# A nanobody against a DUF7695 domain-containing protein

The starting design was a 120-residue nanobody, and its target was a DUF7695 domain-containing protein from a viral metagenome, possibly just one domain of it.

Target sequence: MPSLIHNGIRYSQTCHAIYCKKCKTVIESKHRHDYKRCPCGAVGVDGGIALGNRVIGELSDMESRAKYLAVVNNTKLWLSLDIIQHYFTTEPIPYI

Starting nanobody sequence: QVQLQESGGGLVQPGGSLRLSCAASGSINSDNTMGWYRQDPGKGRELVALIFSNGFTIYAGSVKGRFTISRDNAKNTVYLEMSSLKPEDTAVYYCNAYLYSEDYPPENFWGQGTQVTVSS

Here is the predicted structure of the unmutated complex.
């Protein structure tokens, strides 16, 4: 599974999806080799929750609908990518 | 479809207090996260506070100890109690909800925003 690690917390991706701002459609890739493109063609997703999964298109044309699982202080949390990115904006993050 | 309605914004003096409310219409599934973001004109939205369905909370460092997020599940309402307000807390405050399911991507909903102004 793709993971993000920051300050000792592992965020494991459990859903690989994006929202296209142009055609207002959510697209999800569910497995390796599952390439999906939105109806208008502006954005795409590939690779499901396998390592090396990706998004295709301009970042300004999309919003993440990825789902992550983390364990923080023995508490299981479901998180979206924007919450992870925003929570870490007060700390350096090399990716995301 | 979920709709979010903020209320409680306004003008206060530094050191004052406000309570923001966010009422959710429609069904909220058991796996959700609600919270507050704020935004200055021309900038991105900044996380202020989150509350998870299990009661876990997260605060931005700039508001920790001054703001408290809570929820009333019977009313499907989330509150932000703001105290010791400073001019730098001036912003439009937006309510946000993420709804998580096992079979579908998360759904993301935003309110229209409520203005908080802290004037010196």
């Amino acid at each position: 599974m793709p993971s993000l690690i920051h300050n000792g917390i592992r965020y494991s991706q459990t859903c690989h999806a994006i929202y296209c701002k142009k055609c207002k459609t959510v697209i999800e890739s569910k497995h390796r080799h599952d390439y999906k493109r939105c109806p208008c063609g502006a954005v795409g997703v590939d690779g499901g929750i396998a390592l090396g999964n990706r998004v295709i298109g301009e970042l300004s044309d999309m919003e993440s609908r990825a789902k992550y699982l983390a364990v923080v202080n023995n508490t299981k949390l479901w998180l979206s990518l924007d919450i992870i990115q925003h929570y870490f904006t007060t700390e350096p993050i090399p990716y995301i | 479809q979920v709709q979010l309605q903020e209320s409680g914004g306004g003008l206060v003096q530094p050191g004052g207090s406000l309570r923001l409310s966010c009422a959710a219409s429609g069904s909220i599934n058991s796996d959700n996260t609600m919270g507050w973001y704020r935004q200055d004109p021309g900038k991105g939205r900044e996380l202020v506070a989150l509350i998870f369905s299990n009661g876990f909370t997260i605060y931005a460092g700039s508001v920790k100890g001054r703001f408290t997020i809570s929820r009333d599940n019977a009313k499907n309402t989330v509150y932000l109690e703001m105290s010791s307000l400073k001019p730098e807390d001036t912003a439009v405050y937006y309510c946000n909800a993420y709804l998580y399911s096992e079979d579908y991507p998360p759904e993301n909903f935003w309110g229209q925003g409520t203005q908080v102004t802290v004037s010196s």

All structures and binding effects here came from computation, not experiment. Numbering runs sequentially along each chain, without an antibody scheme.

The nanobody's CDR2 loop lay against the target's strand residues L77 and L79 and helical residues I83 and Y87. CDR1 touched target W78, and the framework touched target H86. CDR3 reached from that helix across target K67 to a patch around C15 and V26. Each trial was compared with the reference, the best design so far, which was initially the starting design.

## N to F at position 54

Binder N54, in CDR2, only grazed target T75 and L77. What this substitution did, basically, was sharply reduce predicted binding. No reliable pose emerged. A bulky ring may not have fitted where the small polar side chain had sat.

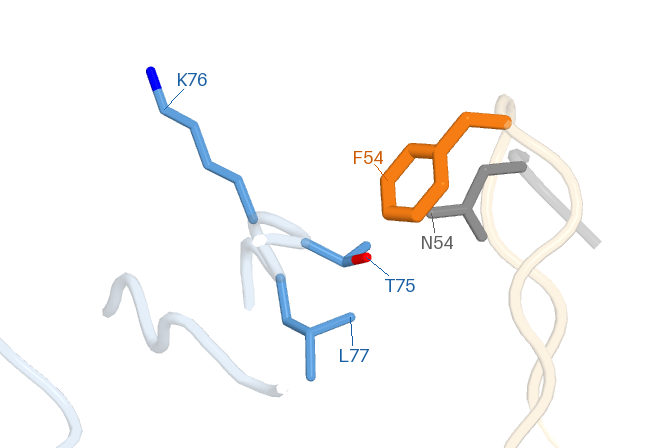
N to F at position 54 near target T75, K76 and L77, with the old side chain gray, the new one orange and target residues blue. Dashes in these pictures mark polar contacts in a single prediction; the text counts only contacts that most of the models share.

## N to F at position 54 and Y to W at position 100

The same CDR2 substitution was paired with one in CDR3, where binder Y100 packed against target K67, W78 and L79 and hydrogen-bonded to the S80 backbone. For predicted binding, the pair was very harmful. The complex was again uncertain. Since F54 alone had done similar damage, this said little about tryptophan.

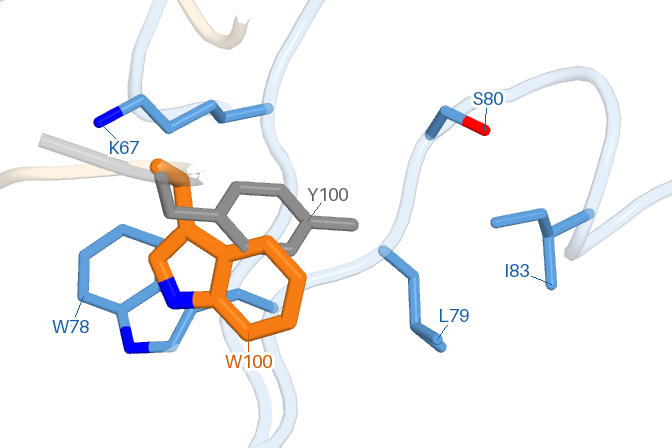
Y to W at position 100, with target K67, W78, L79, S80 and I83.

## D to S at position 31

Binder D31, in CDR1, rested against target W78. The variant's predicted affinity decreased greatly, and it had no dependable pose. Serine is shorter and uncharged, so it may have lacked the reach or polarity that suited aspartate to the edge of that indole ring.

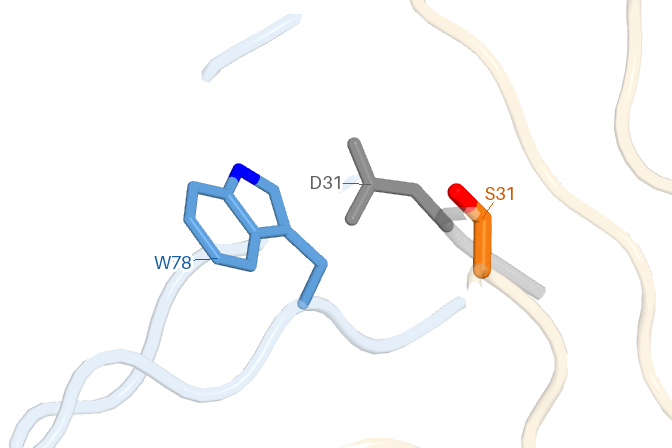
D to S at position 31, beside target W78.

## Y to G at position 100

Binder Y100 lay against target K67, W78 and L79. For the glycine variant, the computed strength of binding shrank drastically. Its placement was unresolved. Removing the ring probably emptied a central packing site and made CDR3 more flexible.

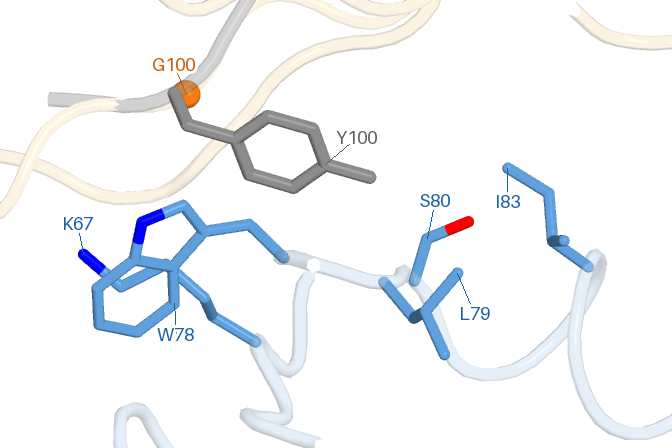
Y to G at position 100, overlaid on the reference pose, with target K67, W78, L79 and S80.

## S to D at position 101 and P to F at position 106

In CDR3, binder S101 hydrogen-bonded through its backbone to target K67, while P106 packed against target R65 and K67. What the pair did was severely weaken predicted binding, leaving no trustworthy pose. Losing proline's rigidity could have outweighed any attraction between aspartate and lysine, but the two effects could not be separated.

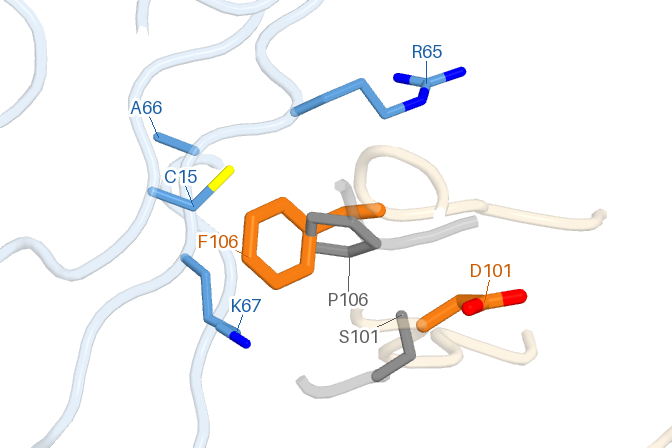
S to D at position 101 and P to F at position 106, overlaid on the reference pose, with target R65 and K67.

## Y to W at position 100

Binder Y100, with its packing on target K67, W78 and L79 and its hydrogen bond to the S80 backbone, was now replaced by tryptophan alone. For predicted binding, this was highly beneficial, and the variant became the reference.

W100 gave up the hydrogen bond but kept the packing and extended it to target S80. Elsewhere, binder D31 gained a hydrogen bond to target W78, binder Y37 gained one to target D82, and binder F56 reached target V72. The broader ring probably filled the site better and settled the surrounding interface. Its earlier poor showing therefore pointed to the accompanying F54.

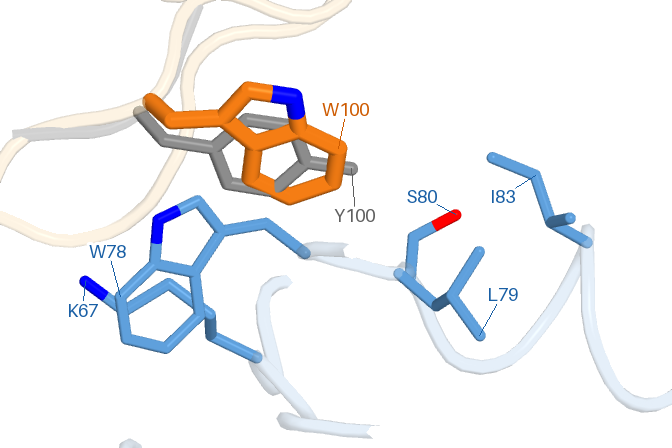
Y to W at position 100, with target K67, W78, L79, S80 and I83.

## F to M at position 56 and Y to P at position 98

Binder F56, in CDR2, covered target V72, T75, L77 and I96. Binder Y98, in CDR3, hydrogen-bonded to target S80 and D82 and packed against S80 and I83. The variant's predicted affinity fell steeply, with no convincing pose. Two aromatic contacts were removed together, and proline may also have distorted the base of CDR3.

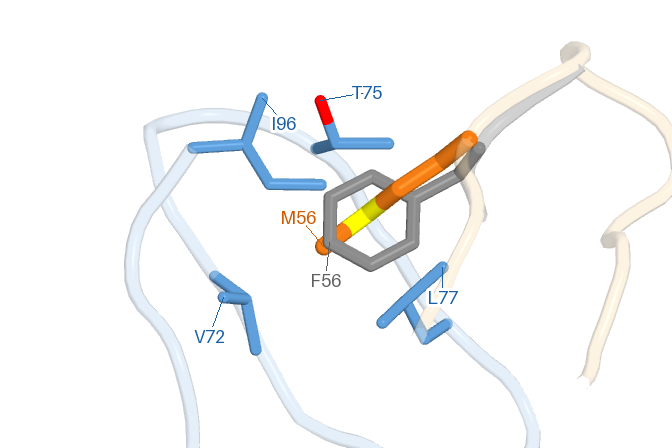
F to M at position 56, overlaid on the reference pose, with target V72, T75, L77 and I96.

## Y to F at position 104

Binder Y104, in CDR3, had no consistent contact with the target. For this variant, the computed strength of binding persisted at about the same level. F104 brushed target K67, while binder Y37 lost its packing against target H86. The tyrosine hydroxyl apparently mattered little, and the reference kept Y104.

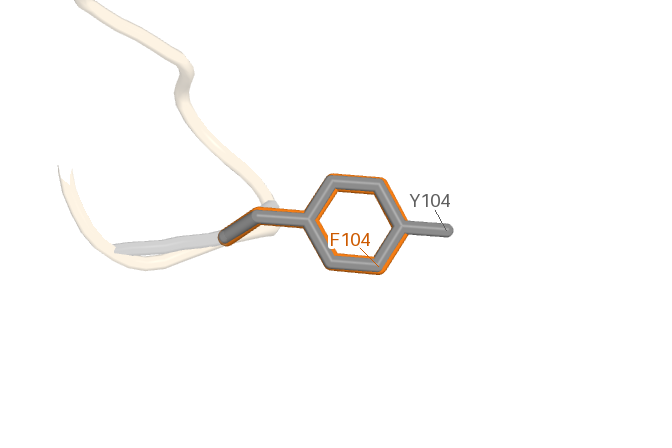
Y to F at position 104, with no target residue close enough to draw.

## N to E at position 108

Binder N108, in CDR3, lightly touched target R65. What glutamate did was cut predicted binding dramatically. No clear pose was found. An acid beside an arginine might look attractive, and the slight original contact did not explain the loss.

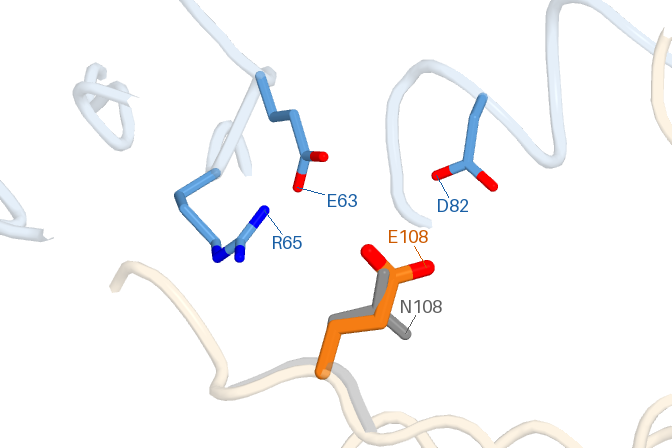
N to E at position 108, overlaid on the reference pose, with target E63, R65 and D82.

## T to Y at position 33 and F to A at position 52

Binder T33, in CDR1, grazed target W78, and binder F52, in CDR2, packed against target L77 and L79. For predicted binding, the combination was very damaging, and the pose became uncertain. Alanine probably left the leucines uncovered, though crowding by the new tyrosine was also possible.

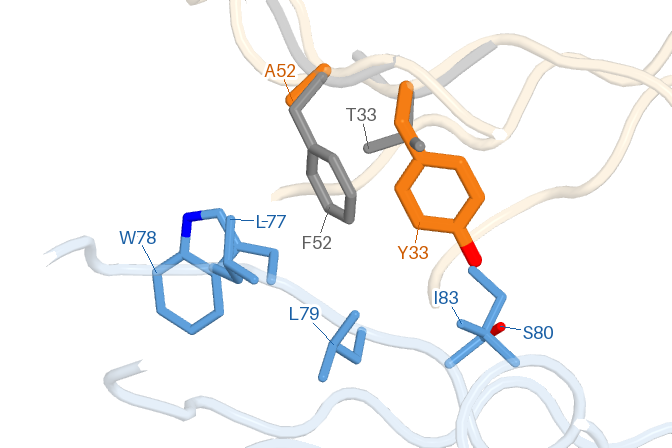
T to Y at position 33 and F to A at position 52, overlaid on the reference pose, with target L77, W78 and L79.

## I to Y at position 58 and E to F at position 102

Binder I58, in CDR2, packed against target Y87, while binder E102, in CDR3, just reached target K67. The variant's predicted affinity dropped sharply, without a reliable pose. Either a poorly fitting ring at 58 or the loss of an acid near the lysine could have contributed.

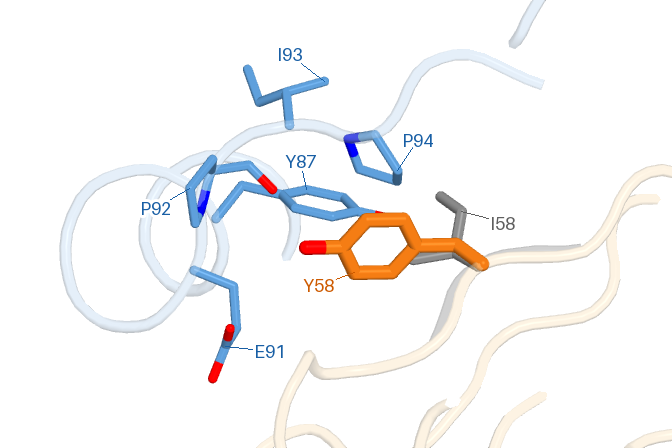
I to Y at position 58, overlaid on the reference pose, with target Y87, E91 and P94.

## Y to E at position 98 and E to A at position 102

Binder Y98 made hydrogen bonds and packing contacts around target S80, D82 and I83, and binder E102 skimmed target K67. For this variant, the modelled strength of binding shrank greatly. No dependable pose remained. Glutamate at 98 would replace a ring with a negative charge near target D82, a plausible penalty, although neither substitution was tested alone.

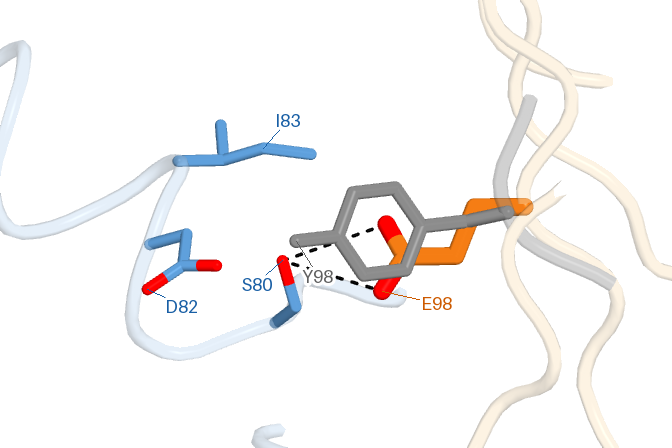
Y to E at position 98, with target S80, D82 and I83.

## I to F at position 58 and W to Y at position 100

Binder I58 touched target Y87, and binder W100 packed against target K67, W78, L79 and S80. What these substitutions did was greatly lower predicted binding, leaving the complex unresolved. Returning to tyrosine undid the earlier gain. Because the starting design had held a pose with Y100, phenylalanine at 58 probably added a problem of its own.

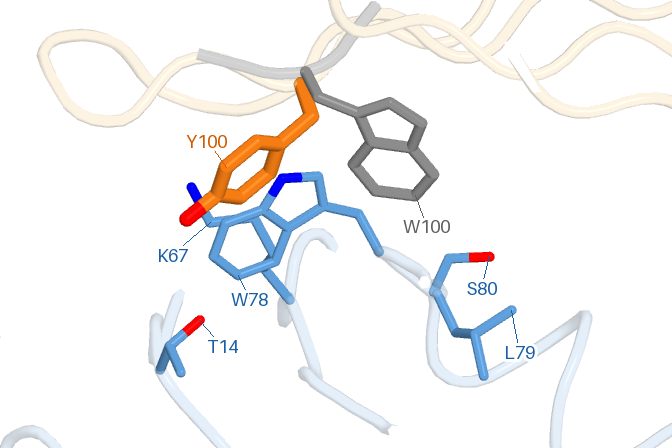
W to Y at position 100, overlaid on the reference pose, with target K67, W78, L79 and S80.

## I to R at position 58

Binder I58 offered a compact hydrophobic surface to target Y87. For predicted binding, arginine was strongly detrimental, and the variant could not be placed reliably. Together with the aromatic variants, this suggested a site suited to isoleucine's branched shape and unreceptive to larger side chains.

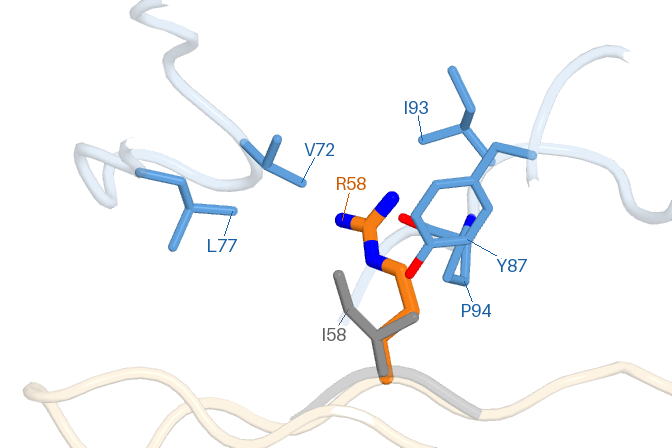
I to R at position 58, overlaid on the reference pose, with target V72, L77 and Y87.

## I to Y at position 58 and P to G at position 105

Binder I58 lay against target Y87, while binder P105, in CDR3, nestled against target C15, A17, V26 and E28. The variant's predicted affinity decreased markedly, with no credible pose. Two separate packing sites had changed, so the large loss could not be assigned to either.

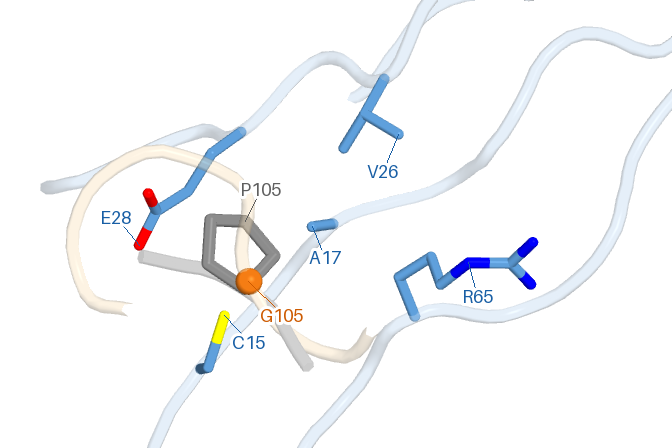
P to G at position 105, overlaid on the reference pose, with target C15, A17, V26 and E28.

## P to G at position 105

Here only binder P105 changed, at its patch of target C15, A17, V26 and E28. The computed strength of binding shrank severely, and the pose was again uncertain. Glycine alone was thus enough, probably because proline both covered this mostly nonpolar strand surface and stiffened the loop.

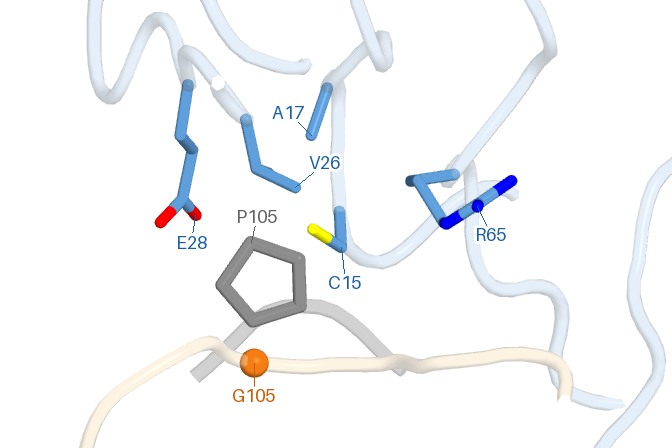
P to G at position 105, overlaid on the reference pose, with target C15, A17, V26 and E28.

## P to D at position 106

Binder P106 packed against target R65 and K67. What aspartate did was sharply reduce predicted binding, with no settled pose. Given the earlier phenylalanine variant, proline's shape and backbone restraint seemed more valuable here than a complementary charge.

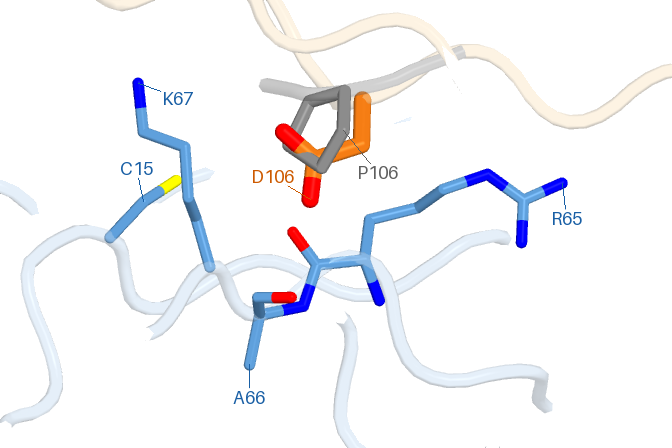
P to D at position 106, overlaid on the reference pose, with target R65, A66 and K67.

## N to S at position 29 and S to Y at position 101

Binder N29, in CDR1, made no lasting target contact, and binder S101 hydrogen-bonded through its backbone to target K67. For predicted binding, the pair was beneficial, and both substitutions joined W100 in the reference. S29 still had no lasting contact, and Y101 kept the same backbone bond. The contacts did not explain the gain, and neither substitution could be credited alone.

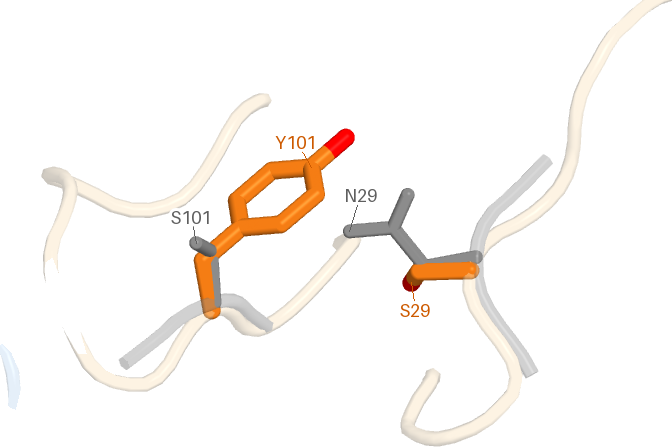
N to S at position 29 and S to Y at position 101, with no target residue close enough to draw.

## F to L at position 56 and Y to R at position 101

Binder F56 now packed against target V72, T75, L77 and P94, and binder Y101 held the backbone bond to target K67. The variant's predicted affinity decreased greatly, so the reference stood.

R101 preserved the backbone bond, while L56 kept target L77 and reached I96 but lost V72, T75 and P94. Leucine may have covered the patch less well, or arginine may have been unfavorable near the lysine.

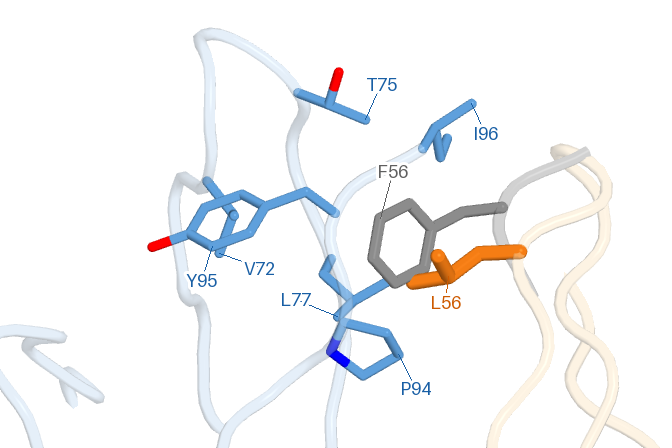
F to L at position 56, with target V72, T75, L77, P94 and I96.

## The final design

The best design carried N to S at position 29, Y to W at position 100 and S to Y at position 101. Its predicted binding was far better than the start's, although its modelled interface was only moderately confident.

Final nanobody sequence: QVQLQESGGGLVQPGGSLRLSCAASGSISSDNTMGWYRQDPGKGRELVALIFSNGFTIYAGSVKGRFTISRDNAKNTVYLEMSSLKPEDTAVYYCNAYLWYEDYPPENFWGQGTQVTVSS

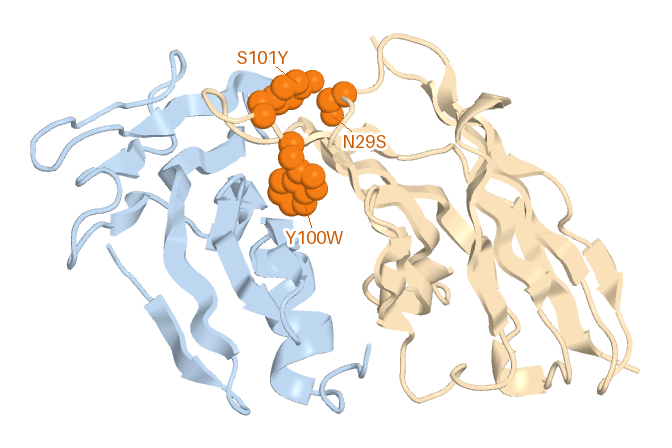
The final complex, with the target pale blue, the binder pale orange and side chains that differ from the start as orange spheres.

## What this target wants from a binder

The predictions favored a broad aromatic ring at binder position 100, with tryptophan best of those tried against target K67 and W78 through S80. They favored compact isoleucine at 58 against target Y87 and F88, and rigid prolines at 105 and 106 against the C15 patch and R65 and K67. Binder F52 and F56 covered the hydrophobic surface around target L77, while L50 and Y98 met target I83. The case for keeping those three aromatics rested on paired substitutions.

Hydrogen bonds completed the modelled interface, linking binder D31 to target W78, Y37 to target D82, Y98 to target S80, and the binder backbone at 61 and 101 to target E91 and K67, respectively. Binder S29 and Y101 were favored as a pair, and position 104 tolerated phenylalanine.

The predictions argued against serine at 31, phenylalanine at 54, larger side chains at 58, and glycine at 100 or 105. They also disfavored acids at 106 and 108, despite the target's positive charges nearby.